# Side-chain replacements in an antibody Fv against acyl carrier protein

The target was acyl carrier protein from Eisenbergiella.

Target sequence: METVQEKVIHLIQKIGVEEEVKPEASLMDDLGLESLQIYTMLSDLEILFSIRIPEKVLMRVDTVQDMVNEIQKILGVS

Starting heavy (HC) and light (LC) chains, each numbered sequentially: VH: EVQLQQSGTVLARPGASVKMSCEASGYTKGLLIIHWLKKRPGQGLEWIGTIIPDFDEASYNQRFKGKAKLTAVTSTSTAYMELSSLTNEDSAVYYCTRGSRYGGLALSLAYWGQGTTLTVSS VL: DIQMTQTTSSLSASLGDRVTISCRASQDIEGGLTWYQQKPDGTVKLLIYYASDLASGVPSRFSGSGSGTDYSLTISNLEQEDVANYFCQQNFDFPLTFGGGTKLEIK

Backbone model:
Amino acid sequence: METVQEKVIHLIQKIGVEEEVKPEASLMDDLGLESLQIYTMLSDLEILFSIRIPEKVLMRVDTVQDMVNEIQKILGVS
Amino acid sequence: EVQLQQSGTVLARPGASVKMSCEASGYTKGLLIIHWLKKRPGQGLEWIGTIIPDFDEASYNQRFKGKAKLTAVTSTSTAYMELSSLTNEDSAVYYCTRGSRYGGLALSLAYWGQGTTLTVSS
Amino acid sequence: DIQMTQTTSSLSASLGDRVTISCRASQDIEGGLTWYQQKPDGTVKLLIYYASDLASGVPSRFSGSGSGTDYSLTISNLEQEDVANYFCQQNFDFPLTFGGGTKLEIK
């Protein structure tokens, strides 16, 4: 029974980020994800949570926690 | 290089259950996501659901909840679909598919299995 | 659910012709539209994604256009190998839904 945060972190680790993925880590600066990987991650997250994530959401996302917060808003959970 | 190999033709009676498989190969990294589709003659394709083996989680089109059950074995990269309480309406070709990885388009179905034909007859 | 409609179920044209196949969504899908080609042998090829972007390896005589609810696939300079069923799919929202297809034949 994984939380939204646990699922997001799990997915990031499956992309190939093997070090500890902390909620405060920047997707690009700390975890080294490139633009294409981030768009692929968005698509995977949409499928995992059965939601649509508008592309403009990326304007509000820098860290893992930012992505988690945006998904939680869409799902209506906290 | 990406290949999806589906199990063979199935003949079944009304009321039975059947399980079919989709084995993925030819990929090097990234998340494996398998979509299942139904195709009846004279009708458009229907999306049944999607499974992500690494999370052992499936999502379903509401019209197929209770009819279809998606499972997977991550070590063999194989997804399974079980159809229960079969009727003539379940006679169809069933496809497994995998999305394109370009531009984050996992829902644009670039790779298709060959299809599994299910015939339900008394 | 978002319904996808292809009102033309079959279409006959001559070699070298230009044809347009239409697909209409029951609501705005913001360009989340994919076109597929299914050959007579059953193999399926992705042609166009995001309404107008040509997939790798697809000849430039194929093009996609449209926005909102109305989308089109255009095939210029028809060739014999273009004999196929063409269908659309929206990937804007779940459940994913498909058009009924348009079978293209050469006279």
């Amino acid at each position: 029974m994984e939380t939204v945060q646990e699922k997001v972190i799990h997915l990031i680790q499956k992309i190939g980020v093997e070090e500890e993925v902390k909620p405060e880590a920047s997707l690009m600066d700390d975890l080294g994800l490139e633009s294409l990987q981030i768009y692929t991650m968005l698509s995977d997250l949409e499928i995992l949570f059965s939601i649509r994530i508008p592309e403009k959401v990326l304007m509000r996302v820098d860290t893992v926690q930012d992505m988690v917060n945006e998904i939680q808003k869409i799902l209506g959970v906290s | 290089e990406v290949q999806l190999q589906q199990s063979g033709t199935v003949l079944a009676r009304p009321g039975a259950s059947v399980k079919m498989s989709c084995e993925a190969s030819g990929y090097t990294k990234g998340l494996l996501i398998i979509h299942w589709l139904k195709k009846r003659p004279g009708q458009g394709l229907e999306w049944i659901g999607t499974i992500i083996p690494d999370f052992d989680e499936a999502s379903y089109n509401q019209r197929f909840k209770g009819k279809a059950k998606l499972t997977a074995v991550t070590s063999t990269s194989t997804a399974y679909m079980e159809l229960s309480s079969l009727t003539n309406e379940d006679s169809a070709v069933y496809y497994c598919t995998r999305g394109s990885r370009y531009g984050g388009l996992a829902l644009s179905l670039a790779y298709w299995g060959q299809g599994t034909t299910l015939t339900v007859s008394s | 659910d978002i319904q996808m409609t292809q009102t033309t179920s079959s279409l006959s044209a001559s070699l070298g012709d230009r044809v347009t196949i239409s697909c209409r969504a029951s609501q705005d899908i913001e360009g989340g539209l994919t076109w597929y080609q299914q050959k007579p042998d059953g193999t399926v090829k992705l042609l166009i994604y995001y309404a107008s972007d040509l997939a790798s390896g697809v000849p430039s005589r194929f093009s996609g256009s449209g926005s909102g609810t109305d989308y089109s696939l255009t095939i210029s300079n028809l060739e014999q190998e273009d004999v196929a069923n063409y269908f659309c799919q929206q990937n804007f929202d779940f459940p994913l839904t498909f058009g009924g297809g348009t079978k293209l034949e050469i006279k």

All structures and binding outcomes here were predicted by computer, not measured.

## HC His35Tyr, Phe55Gln and Gly103Thr

HC Phe55 lay against target Lys7, His10, Leu11 and Leu48, while HC His35 and Gly103 grazed target Ile47 and Leu36, respectively. With all three replaced, the variant seemed, in the prediction, to bind far less strongly than the starting design. No reliable pose emerged. Polar glutamine may have suited the leucine patch poorly, though any of the three could have been responsible.

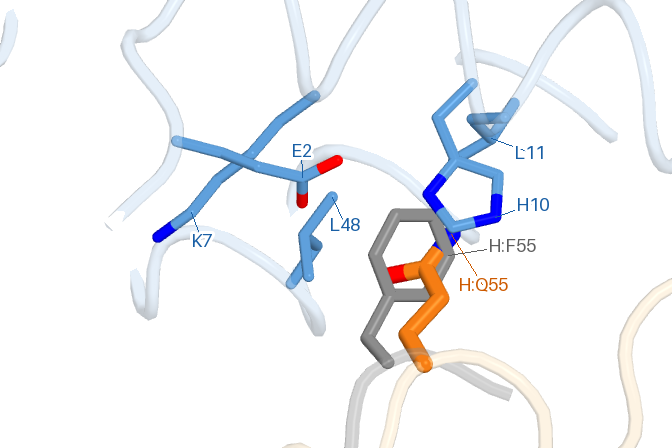
HC Phe55Gln on the earlier pose, old side chain gray and new orange, with target Lys7, His10, Leu11 and Leu48 in blue. The close-ups each come from a single predicted structure, whose polar contacts are dashed; the discussion ignores those that don't recur across predictions.

## HC Ile52Phe, Phe55Leu and Arg101Pro

HC Ile52 touched target Ile47 and Leu48, beside the patch under HC Phe55; HC Arg101 had no lasting contact. Owing to these replacements, the modelled complex strengthened greatly, and all three were carried forward.

HC Phe52 additionally reached target Asp44, and HC Leu55 covered target His10, Leu11 and Lys14. Target Ile47 gained packing from HC His35 and a backbone hydrogen bond from HC Ser59, although HC Asp54 lost its salt bridge to target Lys14. Moving the aromatic bulk within CDR-H2 probably seated the loop better, but the proline may also have contributed.

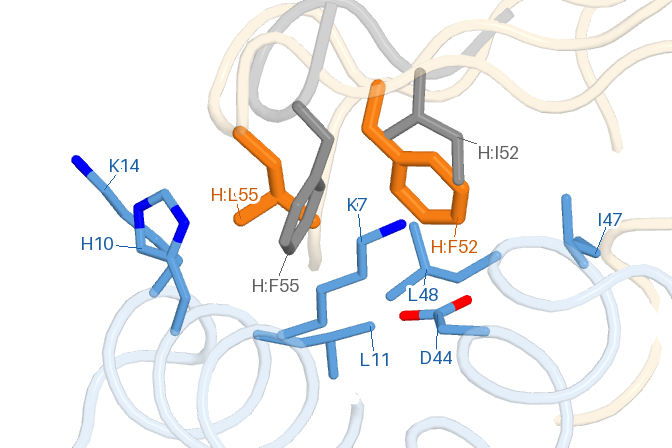
HC Phe55Leu and Ile52Phe with target His10, Leu11, Lys14, Asp44, Ile47 and Leu48.

## HC Ile33Thr and LC Phe94Met

HC Ile33 rested on target Ile47, and LC Phe94 spanned target Glu46, Ile47, Ser50 and Ile51. When threonine and methionine were introduced, the predicted complex was much weaker than with the best design so far. The pose shifted, HC Thr33 only brushed target Asp44, and LC Met94 retained just target Ile47. Thinning both contacts with little compensation may have loosened the fit.

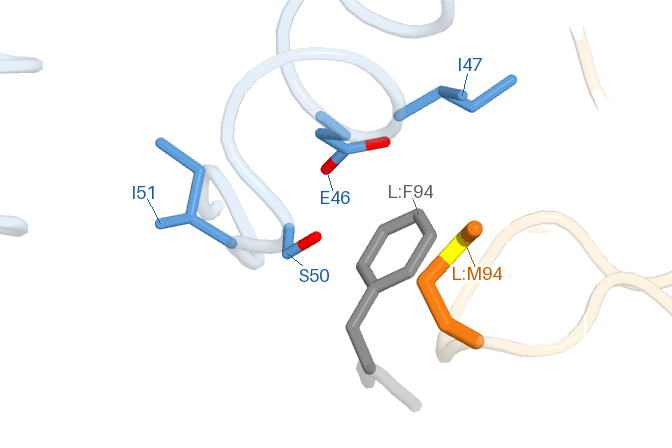
LC Phe94Met with target Glu46, Ile47, Ser50 and Ile51.

## HC Ile33Met, HC Glu57Asp and LC Phe94Ile

HC Ile33 and LC Phe94 both touched target Ile47, while HC Glu57 formed a salt bridge with target Lys7. For this variant, the computed interface bound far worse. Its placement was uncertain, but the shorter aspartate might have struggled to reach the lysine.

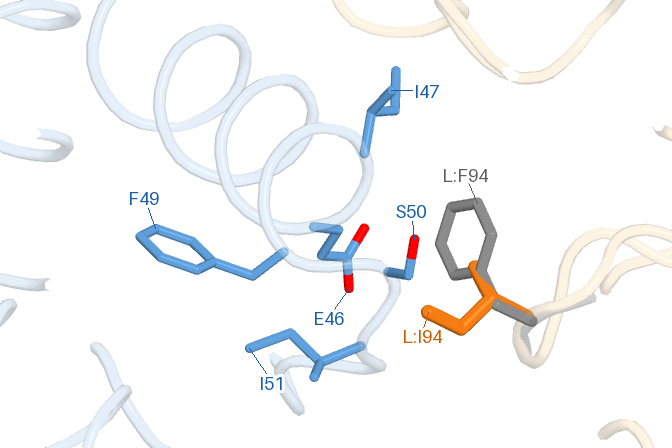
LC Phe94Ile on the earlier pose, with target Glu46, Ile47, Ser50 and Ile51.

## HC Thr50Leu and LC Phe92Tyr

HC Thr50 contacted target Ile47, and LC Phe92 lay along target Arg52. Taking on leucine and tyrosine brought a predicted loss of binding. Both kept their partners, but target Ile47 lost its HC His35 contact and HC Ser59 hydrogen bond. The bulkier leucine may have nudged those neighbours away.

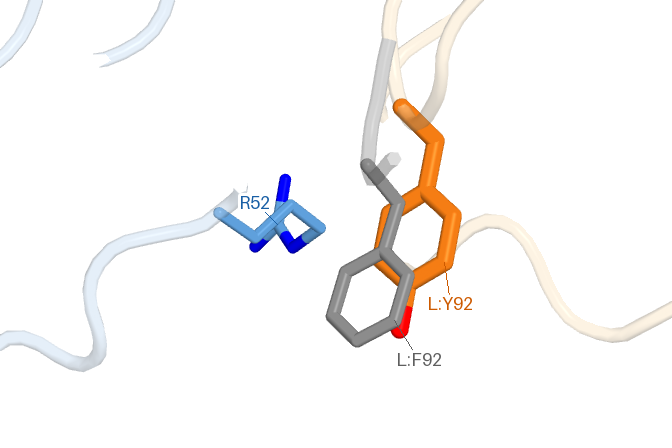
LC Phe92Tyr with target Arg52.

## LC Asp93Thr and Phe94Tyr

LC Asp93 skimmed target Ile51 and Arg52, beside the patch held by LC Phe94. The replacements severely compromised predicted affinity. LC Thr93 made no lasting contact, and LC Tyr94 kept target Ile47, Ser50 and Ile51 but lost Glu46. Removing a negative charge near the arginine, or accommodating the hydroxyl, could have been costly.

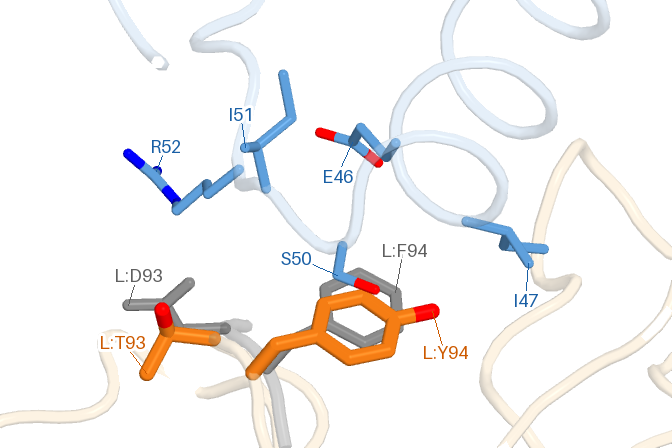
LC Phe94Tyr and Asp93Thr with target Glu46, Ile47, Ser50, Ile51 and Arg52.

## HC Phe52Tyr and Leu107Ile

HC Phe52 covered target Asp44, Ile47 and Leu48, and HC Leu107 also met target Ile47. The modelled variant appeared to bind far less strongly than the best design so far, and found no convincing pose. Both changes were conservative, but a buried hydroxyl or altered branching might have disrupted close packing.

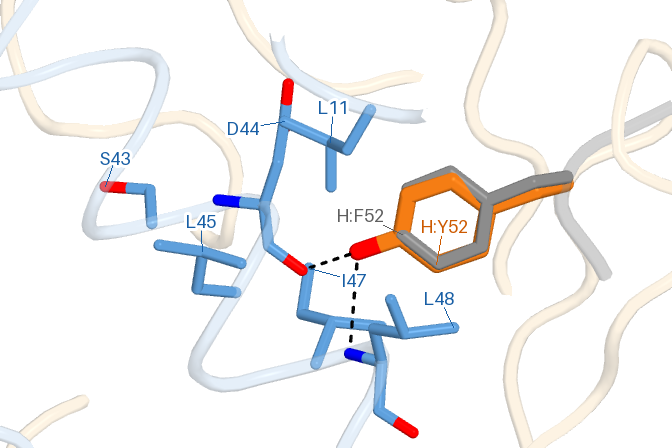
HC Phe52Tyr with target Leu11, Asp44, Ile47 and Leu48.

## HC His35Lys, HC Leu55Ile and LC Phe94Trp

HC His35 and LC Phe94 shared target Ile47, while HC Leu55 sat on target His10, Leu11 and Lys14. With these replacements, the predicted complex weakened sharply. No dependable structure resulted, so a buried lysine charge or an oversized tryptophan remained only possible causes.

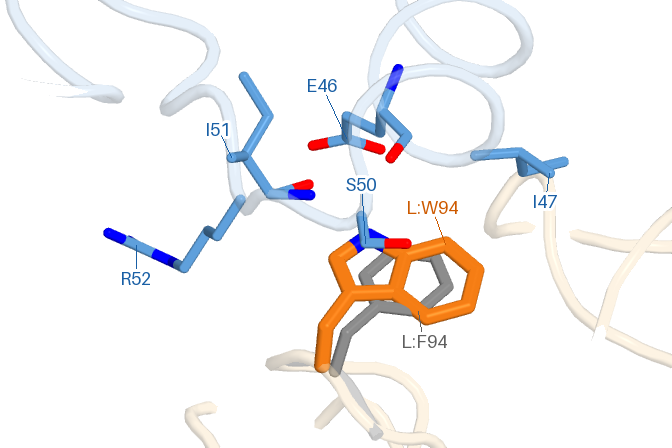
LC Phe94Trp on the earlier pose, with target Glu46, Ile47, Ser50 and Ile51.

## HC Leu31Ile, LC Phe92Gln and LC Phe94Glu

HC Leu31 touched target Leu11 and Lys14; the two LC phenylalanines covered target Arg52 and the Ile47 patch. Once all three were replaced, the computed complex was far weaker, with no settled pose. Glutamate was probably a poor match for hydrophobic Ile47 and acidic Glu46 on the target.

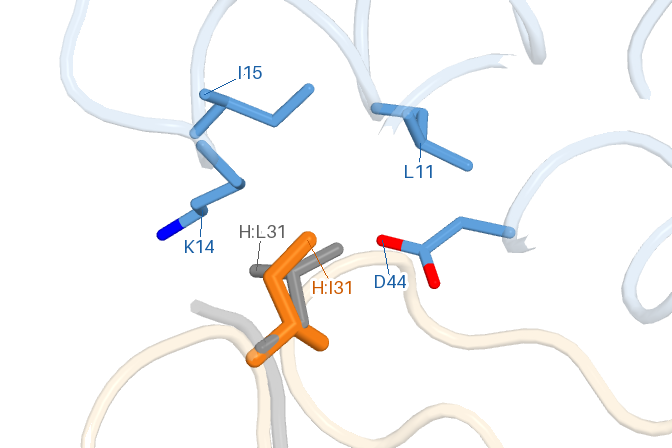
HC Leu31Ile on the earlier pose, with target Leu11, Lys14, Ile15 and Asp44.

## HC Leu31Trp, Leu55Met and Leu107Phe

HC Leu31 and Leu55 shared target Leu11 and Lys14, and HC Leu107 met target Ile47. This variant's interface was predicted to bind much worse. It could not be placed reliably; the two larger rings may have crowded the target helices.

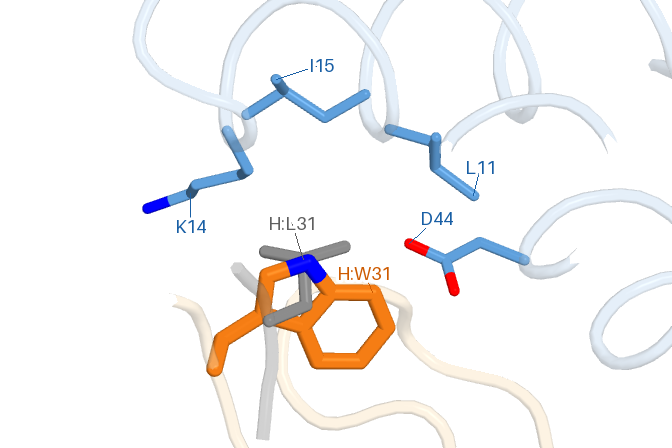
HC Leu31Trp on the earlier pose, with target Leu11, Lys14, Ile15 and Asp44.

## HC Ile33Leu, LC Phe92Leu and LC Asp93Arg

HC Ile33 contacted target Ile47, and LC Phe92 leaned on target Arg52, which LC Asp93 grazed. The computed result of replacing them was a large loss of binding. The geometry was unresolved, although repulsion between LC Arg93 and target Arg52 was plausible.

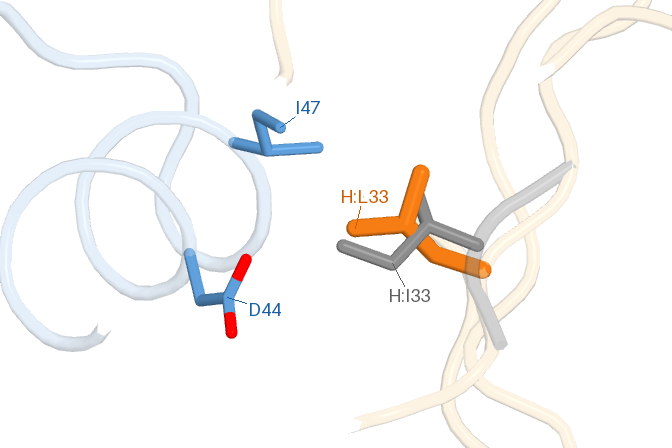
HC Ile33Leu with target Asp44 and Ile47.

## HC Leu55Phe and LC Phe92Tyr

HC Leu55 covered target His10, Leu11 and Lys14, and LC Phe92 touched target Arg52. The pair of replacements greatly reduced predicted affinity, leaving no trustworthy pose. HC Phe55 had originally fitted alongside HC Ile52, so perhaps the loop could not hold phenylalanines at both positions.

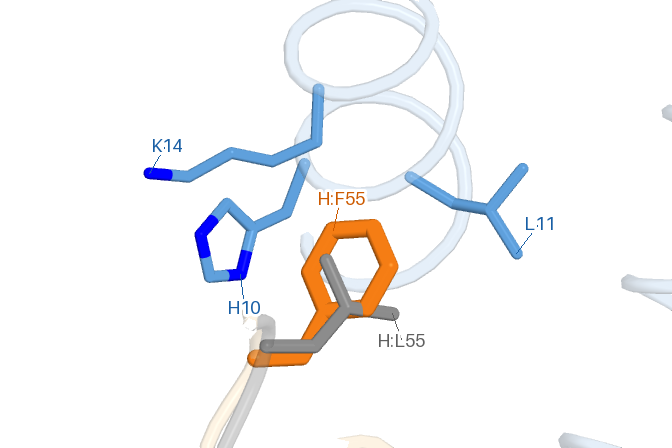
HC Leu55Phe on the earlier pose, with target His10, Leu11 and Lys14.

## HC Ile33Thr, HC Leu107Lys and LC Phe92Tyr

HC Ile33 and Leu107 both pressed on target Ile47, and LC Phe92 on target Arg52. This variant seemed, as modelled, to bind more strongly than the best design so far, and all three replacements were kept.

HC Lys107 still touched target Ile47 and added a salt bridge to target Glu46, as lysine's long hydrocarbon stem and charged tip allow. LC Tyr92 hydrogen-bonded to target Arg52, while HC Thr33 merely brushed target Asp44. Since the threonine and tyrosine had each appeared in poorer variants, the lysine was the likeliest contributor, though it was not tested alone.

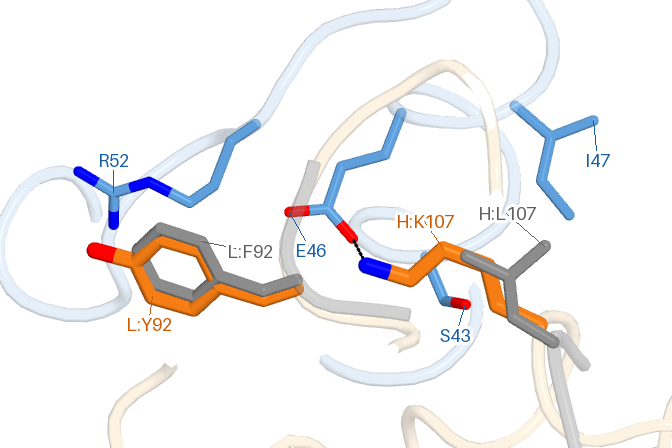
HC Leu107Lys and LC Phe92Tyr with target Ser43, Glu46, Ile47 and Arg52.

## LC Asn91Gly and Phe94Met

LC Asn91 had no persistent contact, whereas LC Phe94 still spanned target Glu46, Ile47, Ser50 and Ile51. Owing to the two replacements, the predicted complex strengthened, and both were carried forward.

LC Met94 touched only target Ile47 and Ser50, but HC Ser59 now nestled against target Ile47 and Leu48, and HC Leu105 reached target Tyr39. The same methionine had been in a poorer variant earlier, so context probably mattered; glycine may have let the loops settle differently.

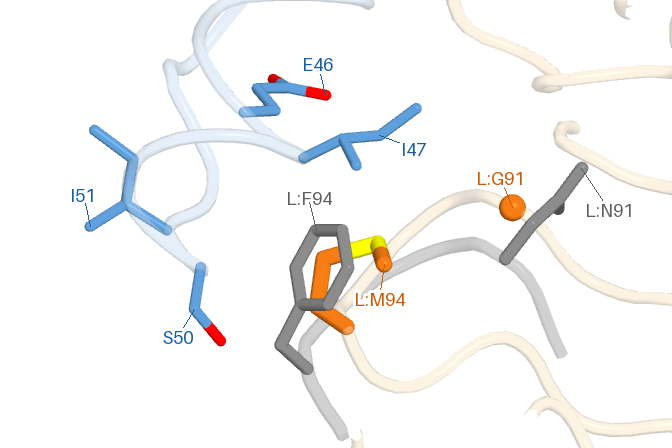
LC Phe94Met and Asn91Gly with target Glu46, Ile47, Ser50 and Ile51.

## HC Leu32Asn, HC Ser100Asp and LC Gly32Asp

None of the three old residues consistently touched the target. When they were replaced, the modelled complex was weaker. The new residues made no lasting contact either, suggesting an indirect effect on loop shape. CDR-H3 gained a hydrogen bond to target Thr40, but lost one from HC Gly104 to target Ser43, along with its packing against target Tyr39.

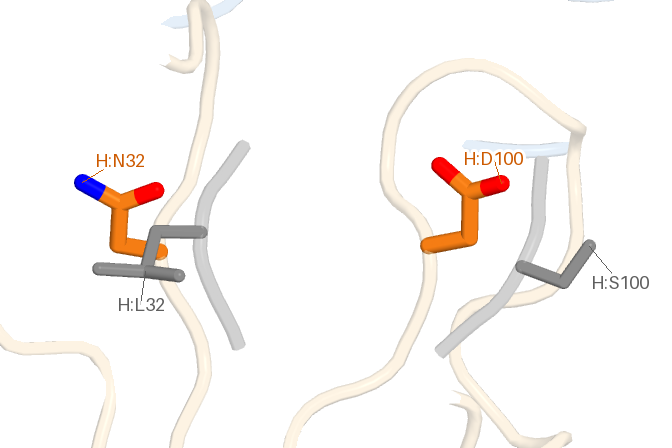
HC Ser100Asp and Leu32Asn, with no target residue near enough to draw.

## HC Ser100Asp, HC Tyr102Gly and LC Gly31Asp

HC Tyr102 grazed target Leu36; HC Ser100 and LC Gly31 had no regular partner. For this variant, the predicted interface bound about as well as that of the best design so far, which was retained. None of the new residues engaged the target, consistent with peripheral positions.

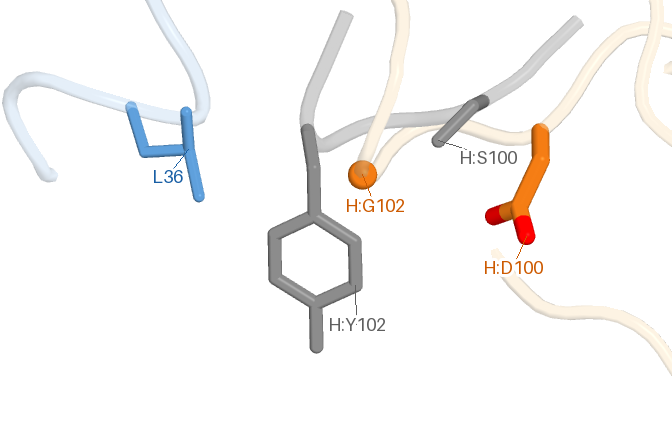
HC Tyr102Gly and Ser100Asp with target Leu36.

## The final design and what the target wants

The overall best combined HC Ile33Thr, Ile52Phe, Phe55Leu, Arg101Pro and Leu107Lys with LC Asn91Gly, Phe92Tyr and Phe94Met. It had a confidently modelled interface and was predicted to bind far better than the start.

Final sequence: VH: EVQLQQSGTVLARPGASVKMSCEASGYTKGLLTIHWLKKRPGQGLEWIGTIFPDLDEASYNQRFKGKAKLTAVTSTSTAYMELSSLTNEDSAVYYCTRGSPYGGLAKSLAYWGQGTTLTVSS VL: DIQMTQTTSSLSASLGDRVTISCRASQDIEGGLTWYQQKPDGTVKLLIYYASDLASGVPSRFSGSGSGTDYSLTISNLEQEDVANYFCQQGYDMPLTFGGGTKLEIK

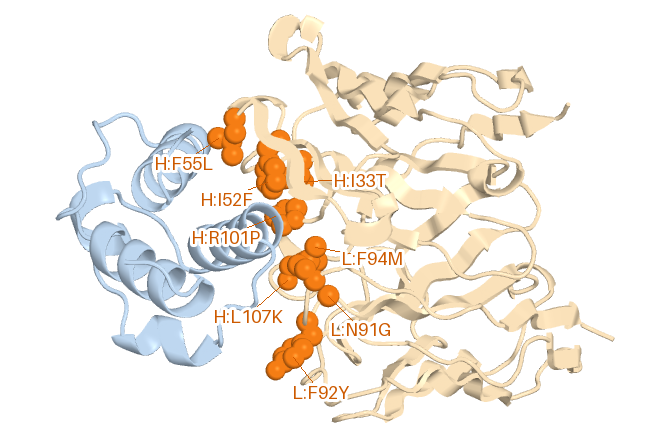
The final complex, target pale blue and binder pale orange, with side chains that differ from the start as orange spheres.

The predictions favored enclosing target Ile47 and neighbouring Leu48 with phenylalanine at HC 52, small side chains at HC 50 and 59 and, alongside LC Gly91, methionine at LC 94. Leucines at HC 31 and 55 suited the patch around target Leu11. At the rim, the favored partners were lysine at HC 107 for target Glu46 and tyrosine at LC 92 for target Arg52, while the HC Gly104 backbone held target Ser43 and HC Leu105 covered target Tyr39 and Leu42.

The predictions disfavored variants with extra bulk at HC 31 or 50, phenylalanines at both HC 52 and 55, larger rings or an acid at LC 94, or positive charge beside target Arg52. Because replacements always came in groups, these preferences remained inferences, and a side chain from one poor combination could still belong in a better one.